The target is a DUF2750 domain-containing protein from Pseudoalteromonas.

Target sequence: MNDLELESEVVNFVTVVKQSEQVWALGAEDGGFVIVESNQFEESDVLLLWADESAALEQCKDEWEEFKPIAIDLDSLLDEWVEDLRDDNALIGINWNNDNVCVEIEPVSLARALAD

Starting minibinder: SRRRNKAARYLGLPKNVKEVKEKLKKDLKKLGVDEKTSEEVIELLKEVRKEYRKKREPLSYEKLKEYAVLIYKKLQQ

In silico complex, binder last:
Amino acid sequence: MNDLELESEVVNFVTVVKQSEQVWALGAEDGGFVIVESNQFEESDVLLLWADESAALEQCKDEWEEFKPIAIDLDSLLDEWVEDLRDDNALIGINWNNDNVCVEIEPVSLARALAD
Amino acid sequence: SRRRNKAARYLGLPKNVKEVKEKLKKDLKKLGVDEKTSEEVIELLKEVRKEYRKKREPLSYEKLKEYAVLIYKKLQQ
């Protein structure tokens, strides 16, 4: 995926999230959230987020059928989650799909785009 | 590598941070803790939350409140 396509994916995500003022994560029954390993950086966790509930719900199948979409307020993401992810050297993965790919972005970079 | 793993990994982030913070402030107020001290306690709780993220364990609200009370008592010393 080239830089223009990555920017387009992020712009689309940001546009929807600014409107809805929430993002979607996949939650486990006991309160955990789904992460994957980074494709770009060895040993980095990637927290998966979606702009739309339906997109997240589509991924609750097969090995992930036990999880469910959980809405996270934009304020909570920007004021708390970004700081925690940064402290953990974790990334955000945007819009994981049926091909098992997402756009990986640094939390601060996403926060900057969302605050614009 | 295959990106869809069976095991979910826990990232002990509160899903409704604003609501959790407000609930905790209310509970601390009931215990006689002023707002300034409550904000300091909440800030210090970040290290507890980080530890739970590192061990990949969820942190219940009741457990979070237990830690808040312990931190408050330490600040009173």

All structures and outcomes here are computed rather than measured, each effect coming from a comparison of how predicted interfaces score.

What does L13M+P14W do in a binder loop where L13 grazes target F33 and W81, and P14 grazes W81?

Prediction: Computed binding goes up sharply, and this mutant becomes the parent sequence. M13 rests against target W81 and D84, while W14 only brushes F33 and W81. Methionine's closer fit may help, but neither mutation is tested alone here.

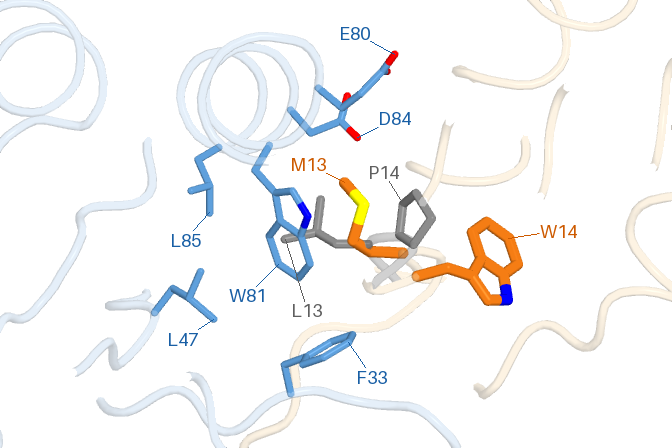
L13M+P14W near target F33, W81 and D84, with old side chains gray, new ones orange and target residues blue. The close-ups each come from a single predicted structure, whose polar contacts are dashed; the description keeps to bonds found in a majority of the models.

How does K6R+L11P+R53K fare, given that K6 pairs with target E66, L11 touches G32, and R53 forms salt bridges with D84 and D88?

Prediction: It scores far below the parent sequence. No reliable pose emerges, so contacts cannot explain the drop.

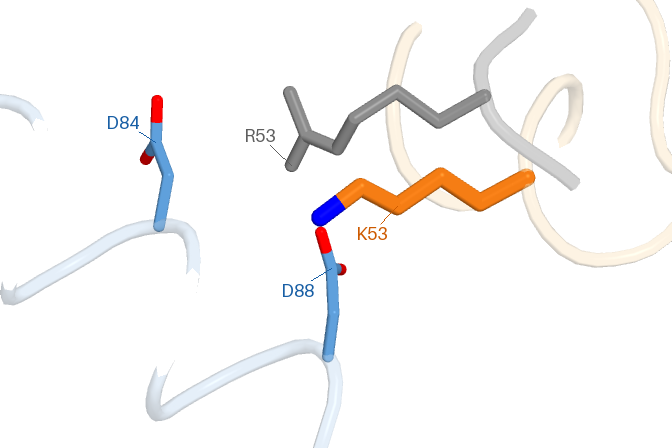
R53K laid onto the parent's pose beside target D84 and D88.

What follows from N5I+K15F+R56K, where N5 brushes target W64, K15 lies against I70, and R56 pairs with D45?

Prediction: The mutant greatly underperforms in silico. The binder shifts, I5 and K56 only graze their target partners, and F15 finds no stable contact. Binder R4 also loses target Q59 and W64, suggesting a disturbance beyond the mutated sites.

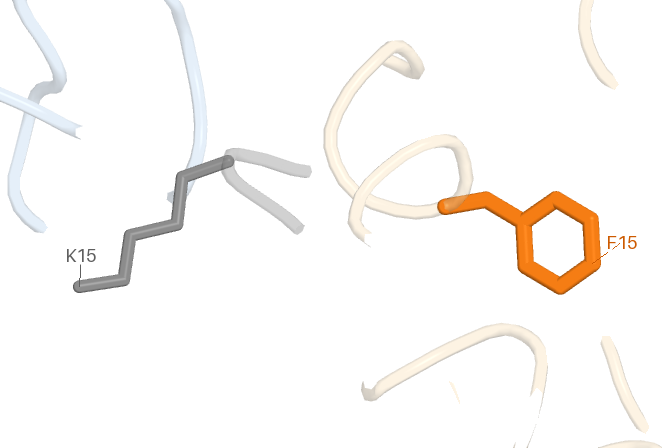
K15F, with the old binder laid onto the new pose and no target residue close enough to draw.

What about R9V+K21H+R53H, where R9 forms a salt bridge with target D30, K21 with E80, and R53 with D84 and D88?

Prediction: Computed binding goes down steeply, and the binder cannot be placed with confidence. Removing three positive charges facing an acidic surface is a plausible cause.

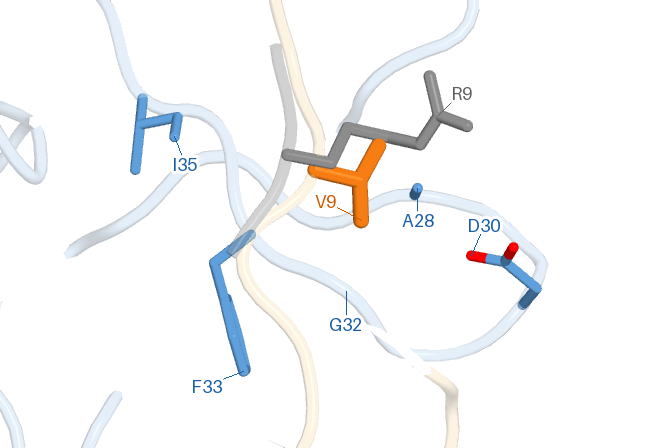
R9V near target A28, D30 and G32.

How does R4V+K18R compare, when R4 hydrogen-bonds to target Q59 and touches W64 and W96, while K18 touches E80 and pairs with D79?

Prediction: It is inferior by the score. R18 keeps the salt bridge, but V4 merely skims target N100. Valine probably lacks the reach and polar tip this site favors, though the two effects are not separated.

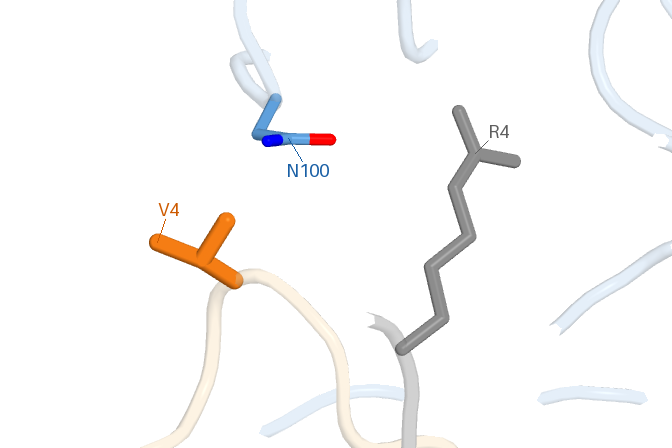
R4V near target N100, with the old binder laid onto the new pose.

What happens with N5F+A8I+Y10Q, where N5 grazes target W64, strand residues A8 and Y10 pair with the backbones of I35 and F33, and Y10 also contacts W81, L85 and D88?

Prediction: This mutant scores far below its parent. F5 meets target W96 and I8 still touches I35, but Q10 makes only faint contacts and both backbone pairings vanish. Losing that strand pairing likely contributes.

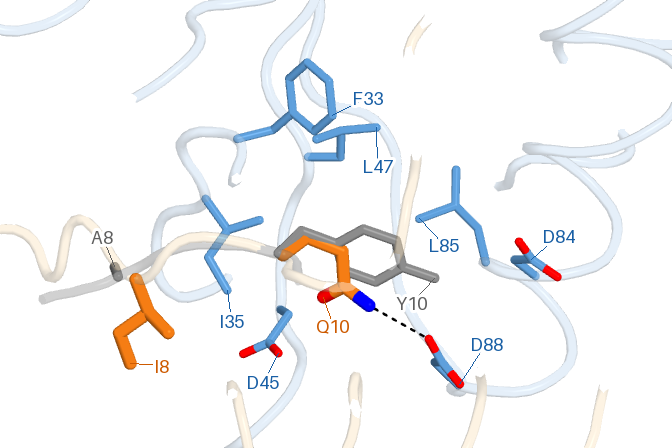
A8I+Y10Q near target F33, I35, L85 and D88.

What is the effect of A7P+K15E+V17P, when A7 has no lasting contact, K15 touches target I70, and V17, in the first helix, touches E80?

Prediction: The mutant outperforms in silico and becomes the parent sequence. P7 nestles against target V34, W64 and F67, E15 stays on I70, and P17 meets S76 and E80. Proline's ring suits aromatic surfaces, so P7 may contribute, but the gain belongs to the trio.

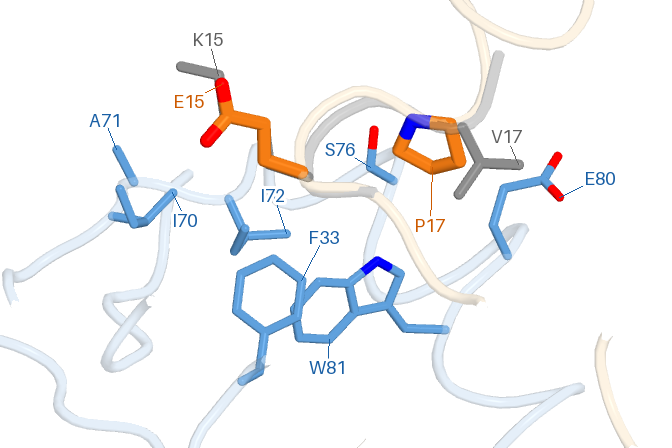
K15E+V17P near target I70, S76 and E80.

What does L11Y do at a loop position lying against target D30 and G32?

Prediction: It is superior by the score and is carried into the parent sequence. Y11 covers target D30, G31 and G32 and hydrogen-bonds to D30. The glycines probably leave room for a flat ring, whose hydroxyl adds a bond leucine cannot make. Nearby, binder Y10 trades target D88 for D45.

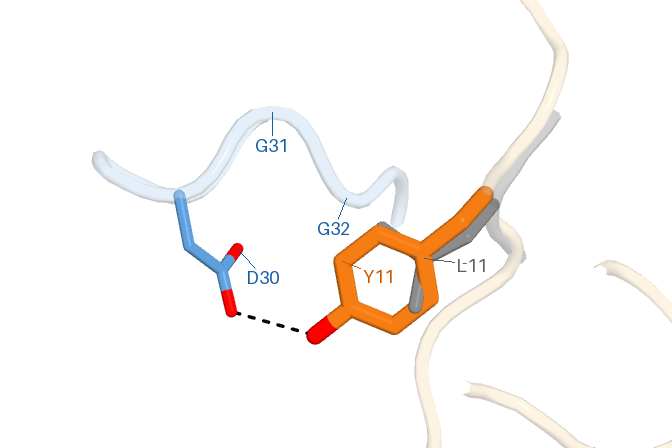
L11Y beside target D30, G31 and G32.

How does M13F+E15G fare, with M13 now set among target F33, L47, W81 and L85, and E15 against I70?

Prediction: Computed binding goes down by a wide margin. F13 gains target D84 but misses L47, G15 makes only glancing contacts, and binder K18 loses target D79. A rigid ring, a looser loop or both could be responsible.

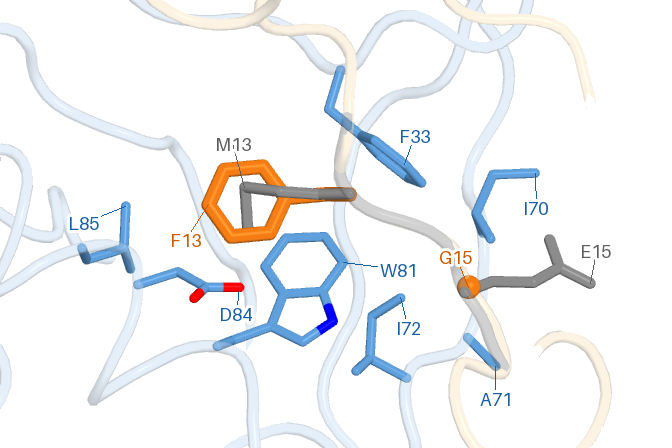
M13F+E15G near target F33, I70, W81 and L85.

What about E15L alone, at the loop position touching target I70?

Prediction: It underperforms heavily in silico. L15 still touches I70, so the local contacts do not explain the drop. Elsewhere, binder R4 and Y10 lose hydrogen bonds to target N97 and D45, hinting at an indirect effect.

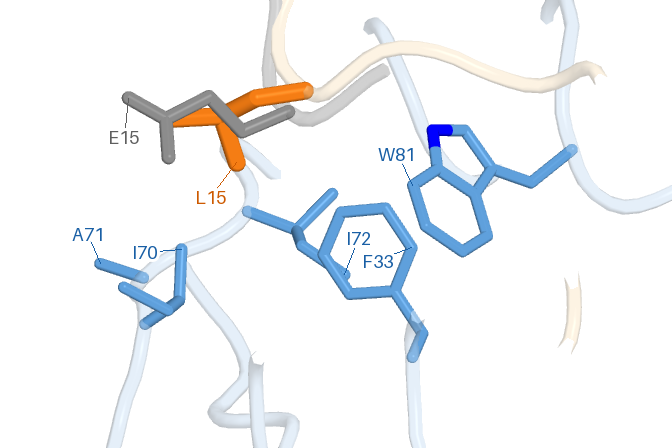
L15 replacing E15 near target I70, A71 and I72.

What comes of R9E, when this strand arginine touches target A28, G32 and F67 and forms salt bridges with D30 and E66?

Prediction: The mutant scores about level with the parent sequence, which is retained. E9 still touches target G32 and F67, but sits near the like charges of D30 and E66. Those salt bridges apparently add little.

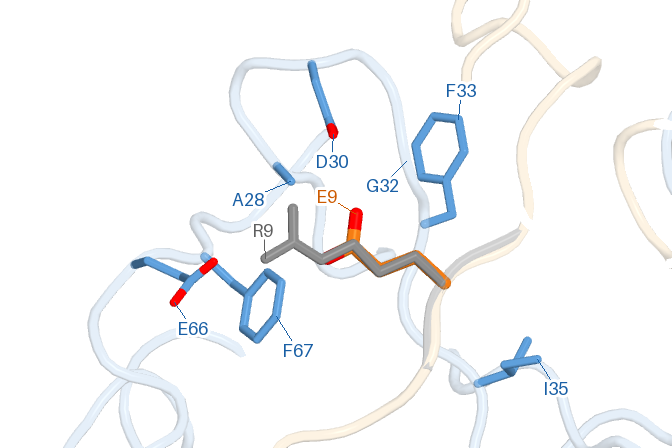
R9E near target D30, G32, E66 and F67.

How does M13R compare, at the site formed by target F33, L47, W81 and L85?

Prediction: Computed binding goes down. R13 keeps target W81 and forms salt bridges with E80 and D84, but leaves the other three residues. The new charge pairs seem not to repay the lost hydrophobic contact.

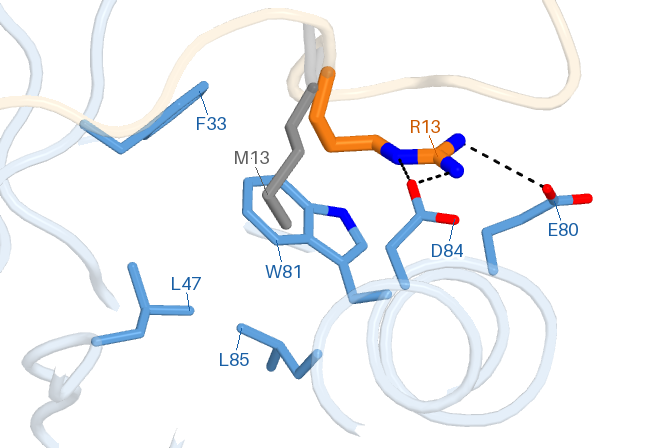
M13R near target L47, E80, W81 and D84.

What happens with R9Y+K18N+R56Y, where R9 pairs with target D30 and E66, K18 with D75 and D79, and R56 with D45?

Prediction: It is far inferior by the score. The binder repositions, with Y9 skimming target F33 and I35, N18 hydrogen-bonding to D73 and S76, and Y56 lacking a steady partner. Since R9E is tolerated, lost charge at position 9 alone is an unlikely cause.

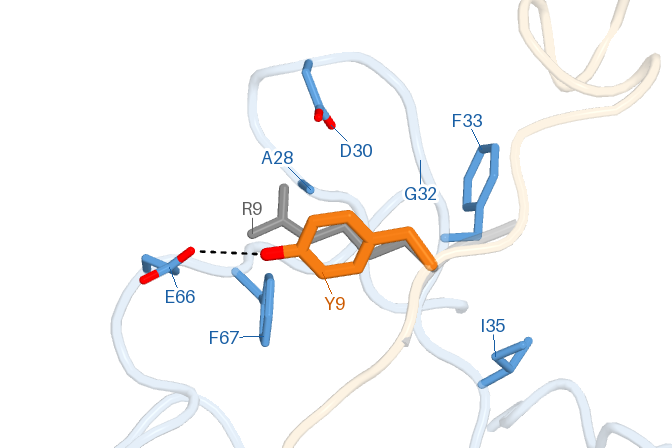
R9Y near target D30, F33, I35 and E66.

What does M13L do, returning the starting residue to where methionine contacts target F33, L47, W81 and L85?

Prediction: The mutant scores below the parent sequence. L13 touches target F33, W81 and D84, but not L47 or L85. This isolates a benefit of methionine, whose flexible, unbranched chain probably reaches further into the site.

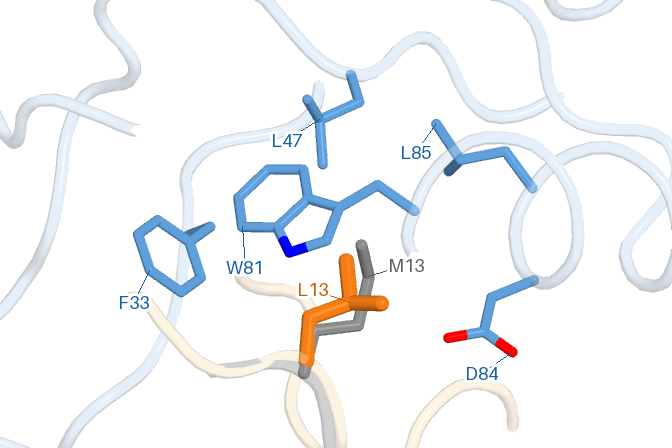
M13L near target F33, L47, W81 and L85.

How does E15W+K18Y fare, where E15 touches target I70 and K18 forms salt bridges with D75 and D79?

Prediction: It underperforms in silico. W15 stays on target I70, while Y18 hydrogen-bonds to D79 and the backbone of D75. These neutral bonds may be poor substitutes for salt bridges, though E15L suggests that losing the glutamate could also matter.

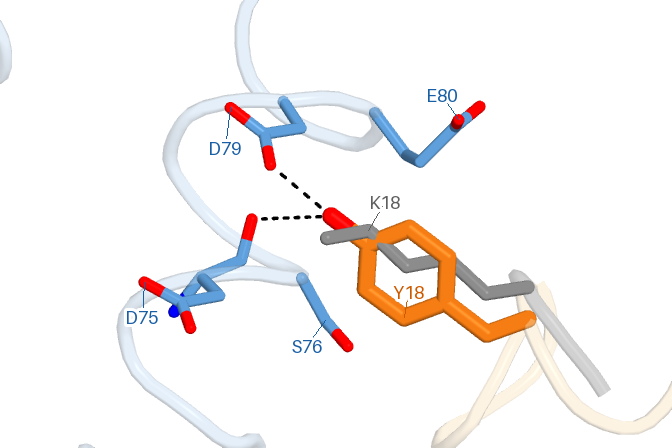
K18Y near target D75, S76 and D79.

What follows from Y10A+M13Y, where Y10 touches target I35 and L85 and hydrogen-bonds to D45, and M13 contacts F33, L47, W81 and L85?

Prediction: Computed binding goes down. A10 keeps its backbone bond to target F33 and contact with I35, but loses D45 and L85. Y13 misses target L47, like every other replacement for methionine. Either loss could account for the result.

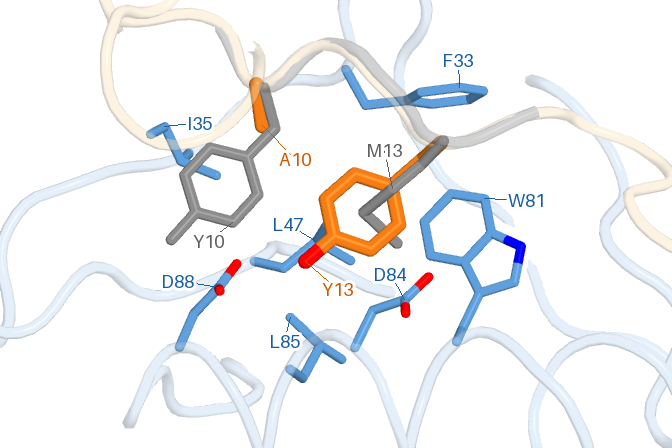
Y10A+M13Y near target F33, I35, L47 and L85.

The best design overall carries A7P+L11Y+L13M+P14W+K15E+V17P. It scores far above the start and has a confidently predicted interface.

Final sequence: SRRRNKPARYYGMWENPKEVKEKLKKDLKKLGVDEKTSEEVIELLKEVRKEYRKKREPLSYEKLKEYAVLIYKKLQQ

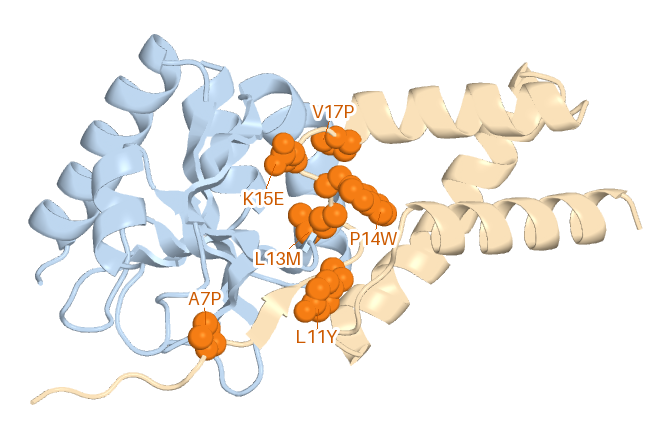
The final complex, with the target pale blue, the binder pale orange and side chains that differ from the start as orange spheres.

What does this target want from a binder?

The predictions favor a short strand whose positions 8 and 10 pair with the backbones of target I35 and F33. The clearest side-chain preferences are tyrosine at 11 for target D30 to G32, methionine at 13 for the hydrophobic site around L47 and W81, and glutamate over leucine at 15, for unclear reasons. Binder P7, W14 and P17 are supported only in combination with other mutations.

Around this core, the predictions favor keeping binder R4 for target Q59 and W64, and positive side chains facing acidic ones: binder K18 for target D75 and D79, K21 for E80, R53 for D84 and D88, and R56 for D45. None of these is tested alone, and the charge at binder position 9 appears dispensable. The predictions disfavor disrupting the strand pairing, removing several positive charges together, and placing branched, aromatic or charged side chains at position 13.